The target is a DRBM domain-containing protein from Pisolithus.

Target sequence: MSRVDPIVALNNYLQSIGQLTALSWKDSRSGSPHSPVWSSVCKIYGREYGTGTGAQKHIARGNAAAQTLEALRNEAGGG

Starting nanobody, numbered sequentially along its chain: DVQLQASGGGSVQAGGSLRLSCVASQNVFLFMSMGWYRQVPGSQRERVALILLGKPFYAGSVEGRFTISRDNAKNSIYLQMNNLKPEDSAVYYCRAKRFGEYWGQGTQVTVSS

Predicted structure:
Amino acid sequence: MSRVDPIVALNNYLQSIGQLTALSWKDSRSGSPHSPVWSSVCKIYGREYGTGTGAQKHIARGNAAAQTLEALRNEAGGG
Amino acid sequence: DVQLQASGGGSVQAGGSLRLSCVASQNVFLFMSMGWYRQVPGSQRERVALILLGKPFYAGSVEGRFTISRDNAKNSIYLQMNNLKPEDSAVYYCRAKRFGEYWGQGTQVTVSS
Repeated sequence: MSRVDPIVALNNYLQSIGQLTALSWKDSRSGSPHSPVWSSVCKIYGREYGTGTGAQKHIARGNAAAQTLEALRNEAGGG
Repeated sequence: DVQLQASGGGSVQAGGSLRLSCVASQNVFLFMSMGWYRQVPGSQRERVALILLGKPFYAGSVEGRFTISRDNAKNSIYLQMNNLKPEDSAVYYCRAKRFGEYWGQGTQVTVSS
């Protein structure tokens, strides 16, 4: 279990391959004021690579980043 | 749906060169990655070269000899294989990854000593 913020980890990975500037986000909020649900989409070159939800935006982004980072690392390492 | 068509295989003497091509039925910028894999009978398919978010990566055994490239206008990737060795003999497969993965049919490369 990593203690590093998934967003920081994703930023570091993209920087290591020279692609940090391709990263962007789409965030939205739904639900009631008493139970808001944030949804975030992690995009690279405008394409969706990960999604996440959470009670707060940083949680939703963190989950989207974790999914994105896993996909990139699997692709780079496993072939 | 995605179709990949690999071509350019053949027979060549050691030290020779070949150029493989892979044409996709969709724009290649849509994929997270595209690459070349090879397989000899009885072994697992191994990655030879990959373009991931525009950056090339190579297996150590081919670095300096093989070059992967992408031509977005032709929806294609290529593998330039120089200084070929008998151990490079294999069936070469093109692969693309977006959400799922897609494979072309193989093209045989045979390098004789």

Every structure and outcome described here is computed rather than measured.

The first design, L30P/L50D/F99R, ranks worse than the starting nanobody. Originally, L30 in CDR1 and F99 in CDR3 only graze target R47 and E48, respectively, while L50 in CDR2 rests against target E75. The variant cannot be placed reliably. An aspartate beside E75 may be repelled, but the three effects cannot be separated.

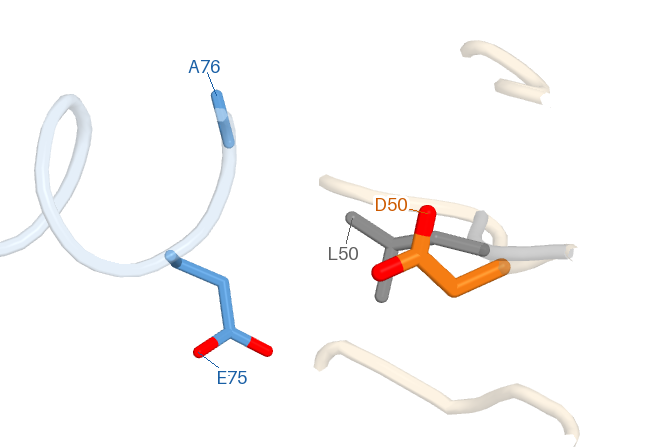
L50D is laid onto the earlier pose near target E75 and A76, with the old side chain gray, the new one orange and target residues blue. Here and below, any dashes link polar atoms that lie close in one sampled model; only those that persist from model to model count as bonds in the text.

F29E, in CDR1, leaves predicted binding about the same. Neither residue makes lasting contact with the target, and the starting nanobody remains the running best.

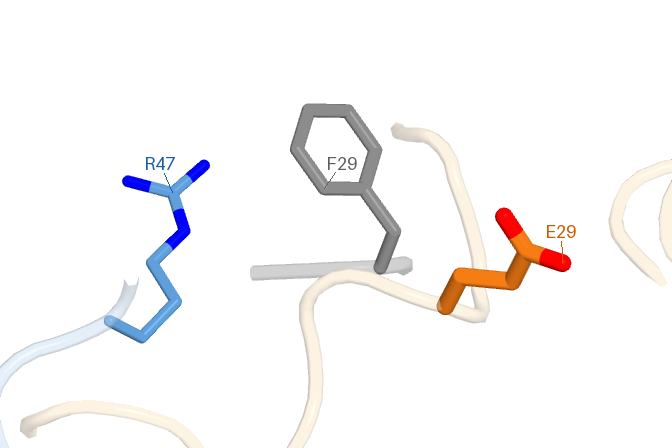
F29E is shown with target R47.

S33N is predicted to weaken binding greatly. The CDR1 serine lies against helical target residue E75 and hydrogen-bonds to it, whereas the asparagine variant has no dependable pose. Asparagine can also donate hydrogen bonds, so the obstacle may be its size or geometry.

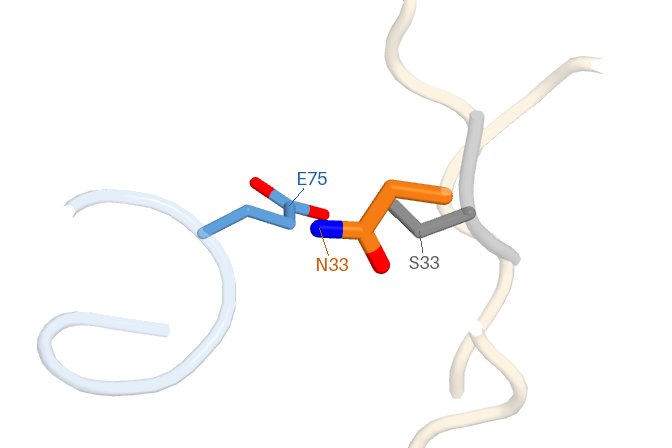
S33N is laid onto the earlier pose beside target E75.

L30D ranks better and becomes the running best. Where leucine only brushed R47 on a target strand, aspartate forms a salt bridge with it. Pairing opposite charges probably turns a marginal contact into a useful one.

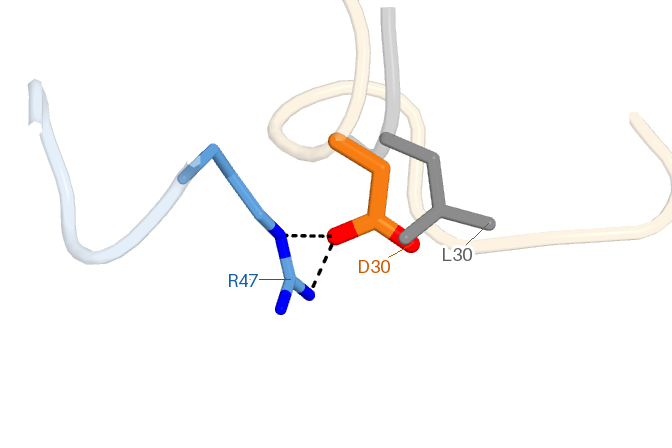
L30D is shown with target R47.

With D30L/M32I/K55N, predicted binding is far weaker. The edits remove the new salt bridge, replace CDR2's K55, which leans on target I17, and put a branched residue in place of CDR1's M32. That methionine lies against target Y49, A71, L72 and E75, and its backbone hydrogen-bonds to Y49. No convincing pose emerges, and any of these edits could contribute.

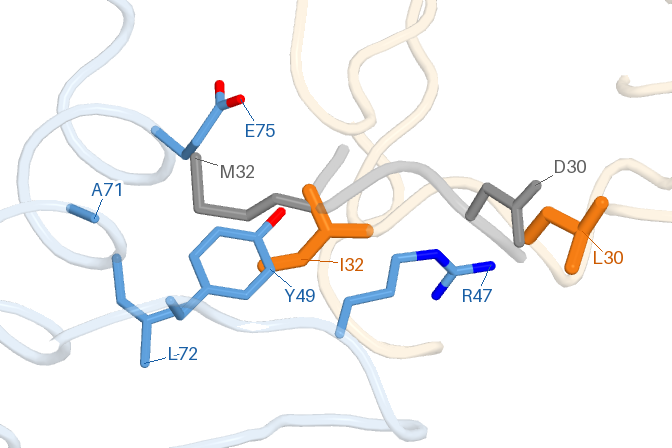
M32I and D30L are shown with target R47, Y49, A71, L72 and E75.

S33R/L53G/G54L is expected to hurt severely. Besides replacing the serine at target E75, it strips away CDR2's L53 side chain, which contacts target I17, I44 and L72, and enlarges G54, which skims target Q19. The binder's placement becomes uncertain, plausibly through both crowding and lost hydrophobic contact.

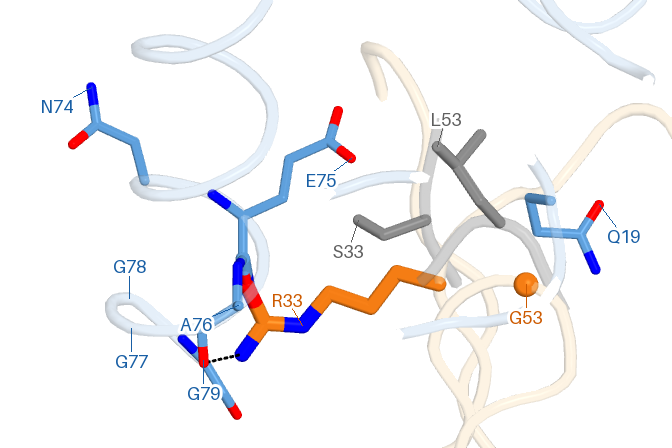
S33R and L53G are shown with target Q19 and N74 through G79.

G54S ranks about level with the running best and is not kept. Serine adds a faint contact with target Y45 to the one glycine had with Q19, so this CDR2 position appears to tolerate a small polar group.

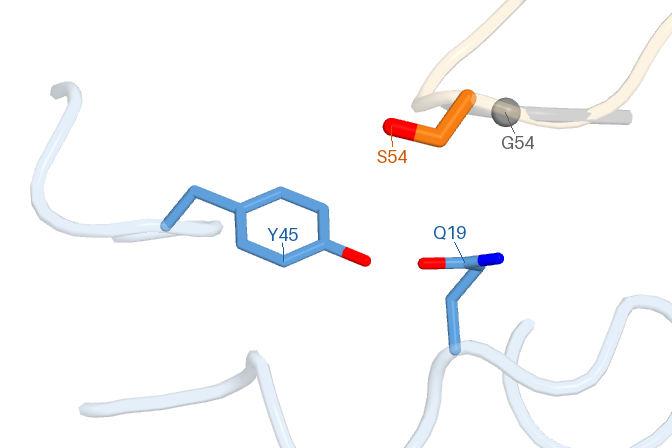
G54S is shown with target Q19 and Y45.

The L52R/G54R design is predicted to bind far more weakly. In CDR2, L52 had covered target L72, E75 and A76, while G54 was peripheral. With two arginines, no reliable complex is obtained. A charged group may suit the largely nonpolar site of L52 poorly, though the edits are not separated here.

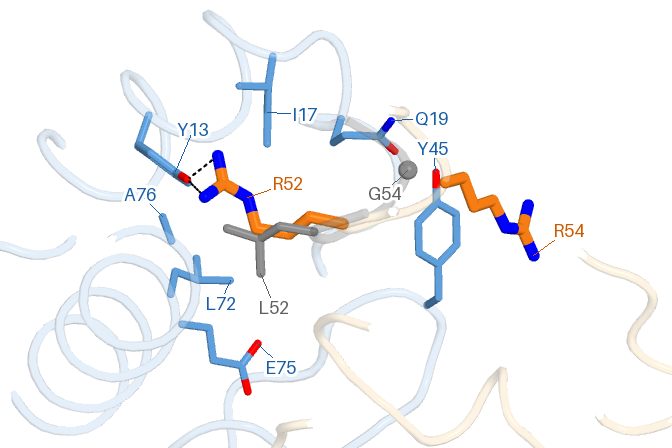
L52R and G54R are shown with target Y13, I17, Q19, Y45, L72, E75 and A76.

F31L/L53H/F99Y ranks far worse. Beforehand, F31 in CDR1 grazes target Y49, F99 rests on target E48, and L53 combines its hydrophobic contacts with a backbone hydrogen bond to target Q19. The new pose is unresolved. A polar histidine among target I17, I44 and L72 is one possible cause.

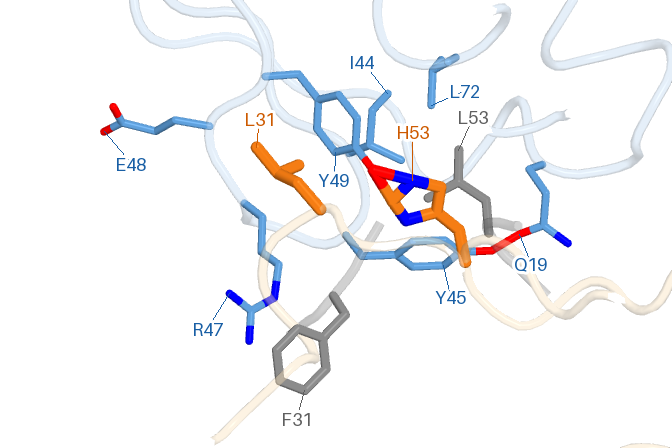
L53H and F31L are shown with target Q19, I44, Y45, R47, E48, Y49 and L72.

L52K alone is expected to hurt greatly. Leucine's fit against the target helix gives way to an uncertain pose, even though lysine might in principle pair with target E75. This suggests that nonpolar contact with L72 and A76 matters more here than complementary charge.

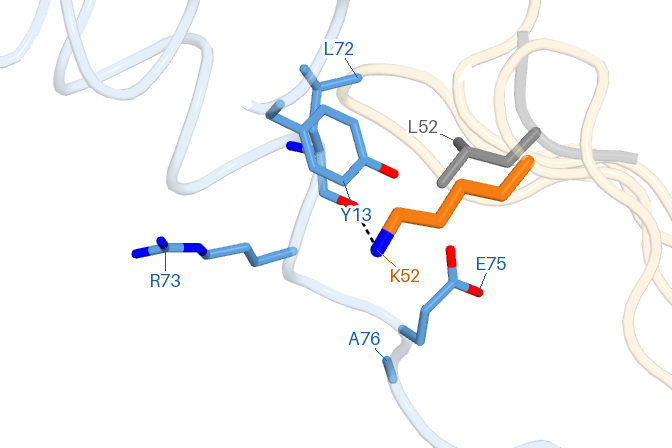
L52K is shown with target Y13, L72, R73, E75 and A76.

Predicted binding is also much weaker with R95N. The arginine, at the base of CDR3, forms a salt bridge with target E75, which the shorter, neutral asparagine cannot reproduce. The variant has no trustworthy pose, consistent with this pair anchoring the interface.

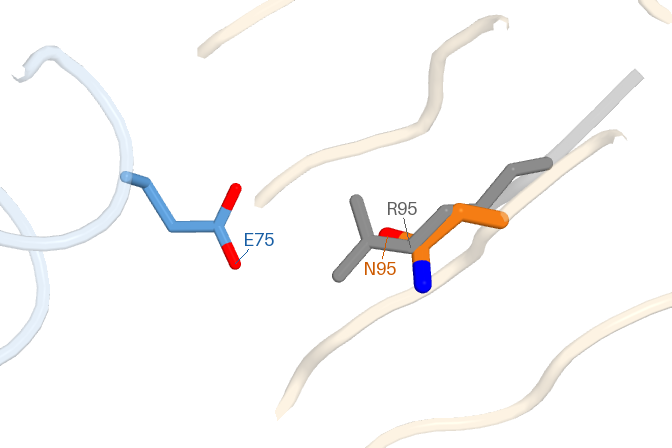
R95N is shown with target E75.

F29E/G54S/F57M is predicted to strengthen binding, and all three edits are carried forward. E29 makes a backbone hydrogen bond with target R47, and M57 in CDR2 settles against target A76, where neither phenylalanine had a steady contact. S54 lightly touches target Q19 and Y45. Elsewhere, the binder's own framework R47 hydrogen-bonds to the backbone of target G78, and L53 reaches target Y49. F29E and G54S each made little difference alone, but F57M is never tried separately, so the gain may come from methionine or from the combination.

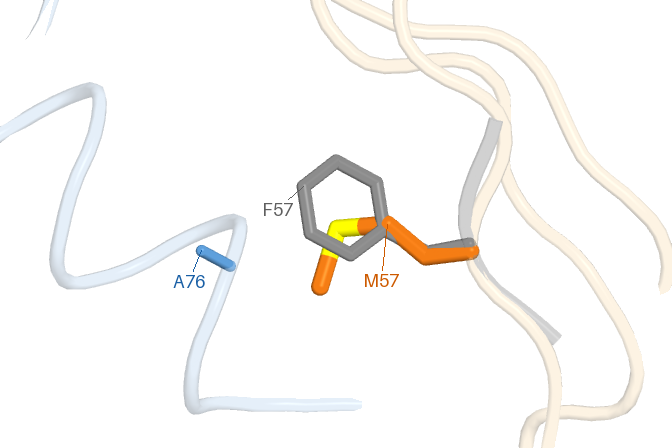
F57M is shown with target A76.

D30W ranks worse than this new running best. Tryptophan trades the salt bridge with target R47 for glancing contacts with R47 and Y49, and the binder's hydrogen bond to target G78 disappears. As with leucine, nonpolar bulk seems a poor substitute for negative charge.

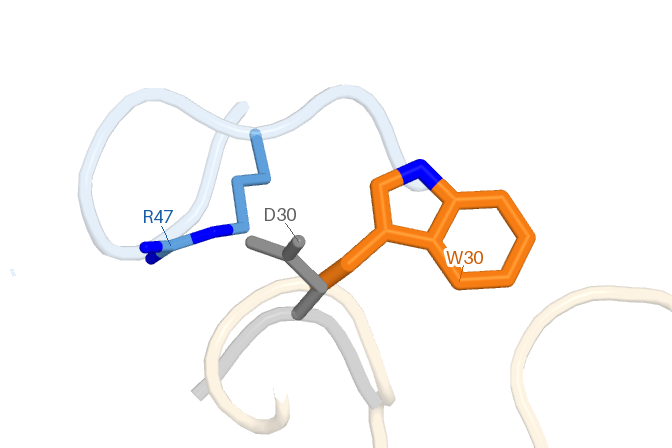
D30W is shown with target R47.

The M34L/K97F design is predicted to bind more tightly and becomes the running best. Position 34 in CDR1 makes no steady target contact before or after. In CDR3, K97 only brushed target E75, whereas F97 lies against it, perhaps covering its aliphatic stem. Nearby contacts shift: binder E29, L53 and R98 gain packing against target R47, Q19 and Y49, respectively, while M32 and L52 leave E75 and L53 leaves I44. The aromatic ring is a plausible contributor, but an indirect effect of L34 cannot be excluded.

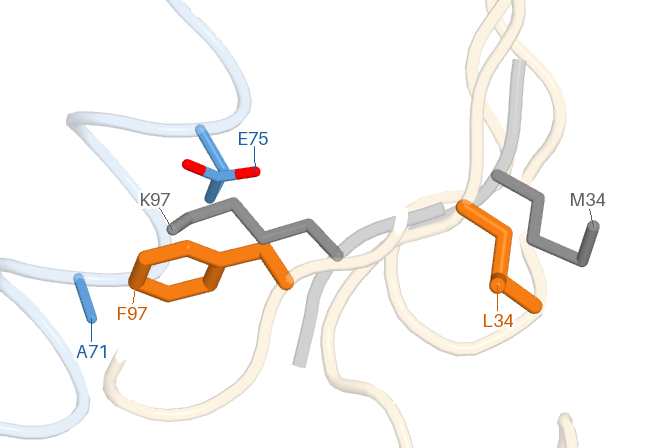
K97F and M34L are shown with target A71 and E75.

L52F/K55W/F99Y is predicted to weaken binding sharply. It enlarges three contacting residues: L52 at target L72 and A76, K55 at target I17, and F99 along target E48, Y49 and G50. No pose is well supported, possibly because the extra bulk does not fit.

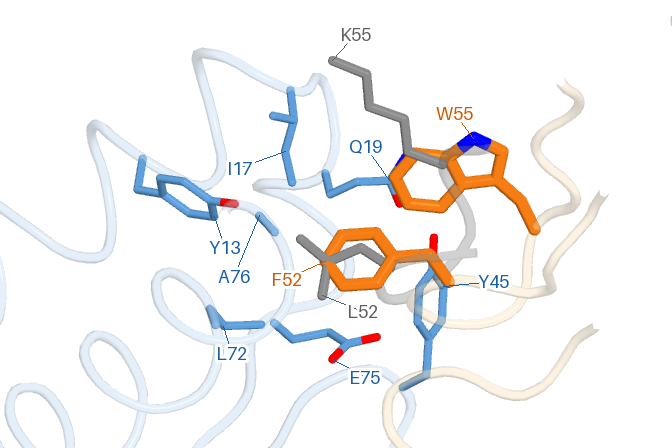
L52F and K55W are shown with target Y13, I17, Q19, Y45, L72, E75 and A76.

S33K ranks far worse. Lysine gives up serine's hydrogen bond to target E75, instead bonding to the backbone of target A71, L72 and N74 and resting on L72. Binder Y37, L52 and L53 gain contacts with target A76, I17 and I44, respectively, but L52 leaves L72, and framework R47 loses its hydrogen bonds to the backbone of target E75 and A76. As with asparagine, a larger side chain seems to disturb the fit around the helix.

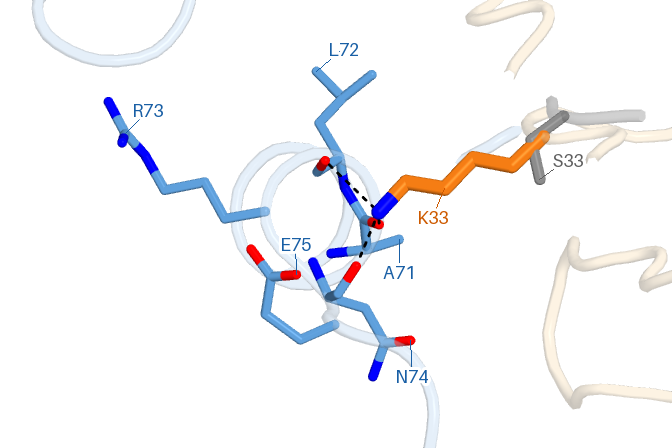
S33K is shown with target A71, L72, R73, N74 and E75.

K55R leaves predicted binding essentially unchanged and is not adopted. Arginine touches target I17 more lightly than lysine does, suggesting some latitude in this contact.

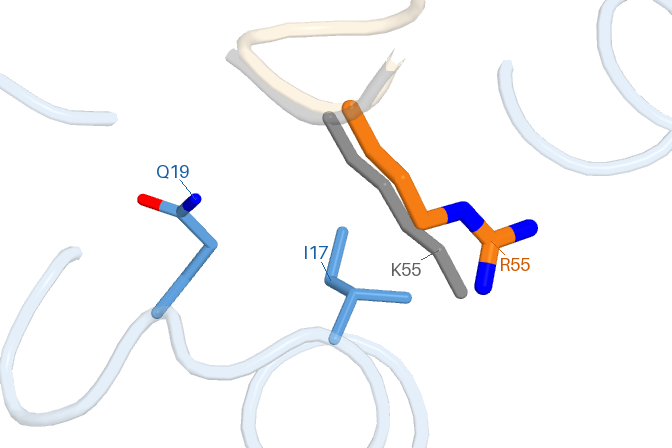
K55R is shown with target I17 and Q19.

For F31G/F99M, predicted binding is much weaker. Two rings are removed, one skimming target Y49 and the other lying along target E48 to G50, and the binder can no longer be positioned reliably. Lost strand contact or a looser CDR1 could be responsible.

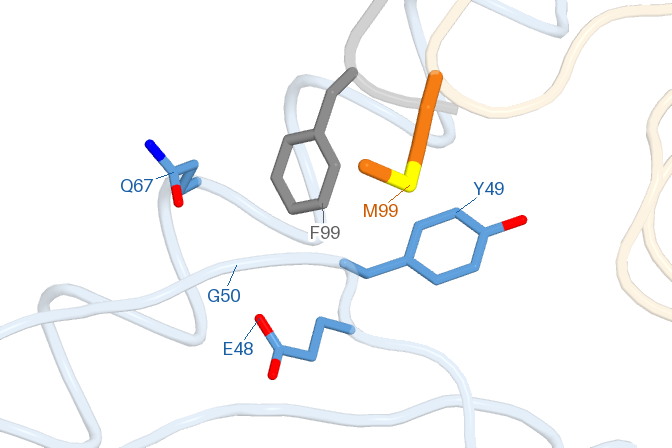
F99M is shown with target E48, Y49, G50 and Q67.

D30N/M32F/L53F is expected to hurt badly. It neutralizes the partner of target R47 and puts rigid rings in place of M32 and L53, which both contact target Y49 and L72. With no dependable pose, lost charge and crowding remain equally tentative explanations.

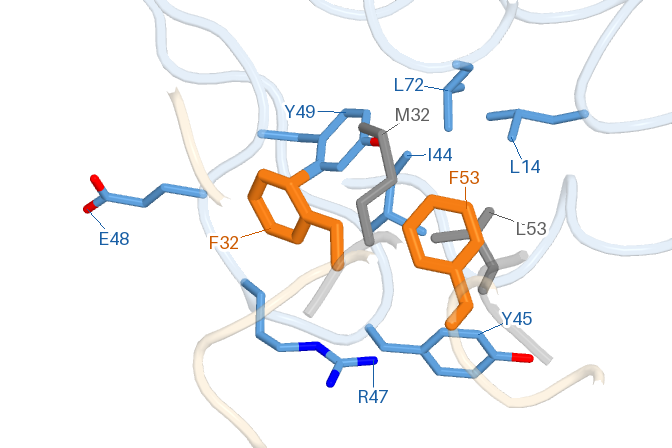
L53F and M32F are shown with target L14, I44, Y45, R47, E48, Y49 and L72.

The best design overall carries F29E/L30D/M34L/G54S/F57M/K97F and ranks far better than the start, with moderate confidence in its predicted interface.

Its sequence is: DVQLQASGGGSVQAGGSLRLSCVASQNVEDFMSLGWYRQVPGSQRERVALILLSKPMYAGSVEGRFTISRDNAKNSIYLQMNNLKPEDSAVYYCRAFRFGEYWGQGTQVTVSS

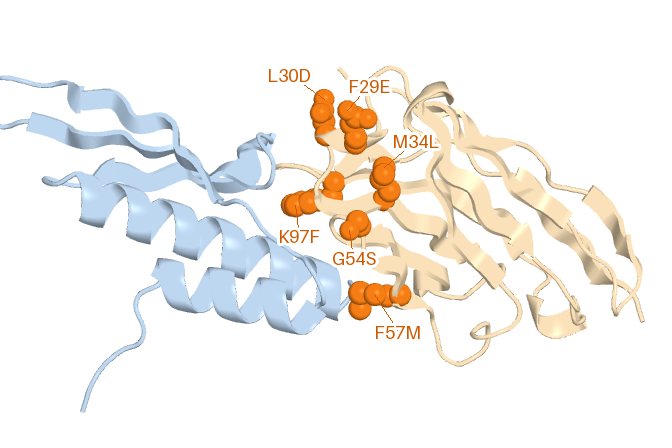
The final complex is shown with the target pale blue, the binder pale orange and side chains that differ from the start as orange spheres.

The predictions favor a binder that surrounds target E75, with a small hydrogen-bonding serine at 33, an arginine at 95 for the salt bridge, and F97 alongside, while framework R47 holds the backbone of E75 and A76. Against the target strand, they favor acidic residues facing target R47, most clearly D30, joined in the final model by a salt bridge from E29. There, binder R98 also pairs with target E48, and F99 covers E48 to G50.

Target Y49, A71, L72 and A76 appear to want aliphatic partners, supplied by M32, L52, L53 and M57, although only position 52 is tested alone. At the edge, S54 hydrogen-bonds to target Q19, and position 55 accepts lysine or arginine beside target I17. The predictions argue against enlarging S33, placing positive charge at 52, or giving up the charges of D30 and R95. Designs that replace M32, L53 or F99 also rank worse, but always alongside other edits, so that caution is less certain.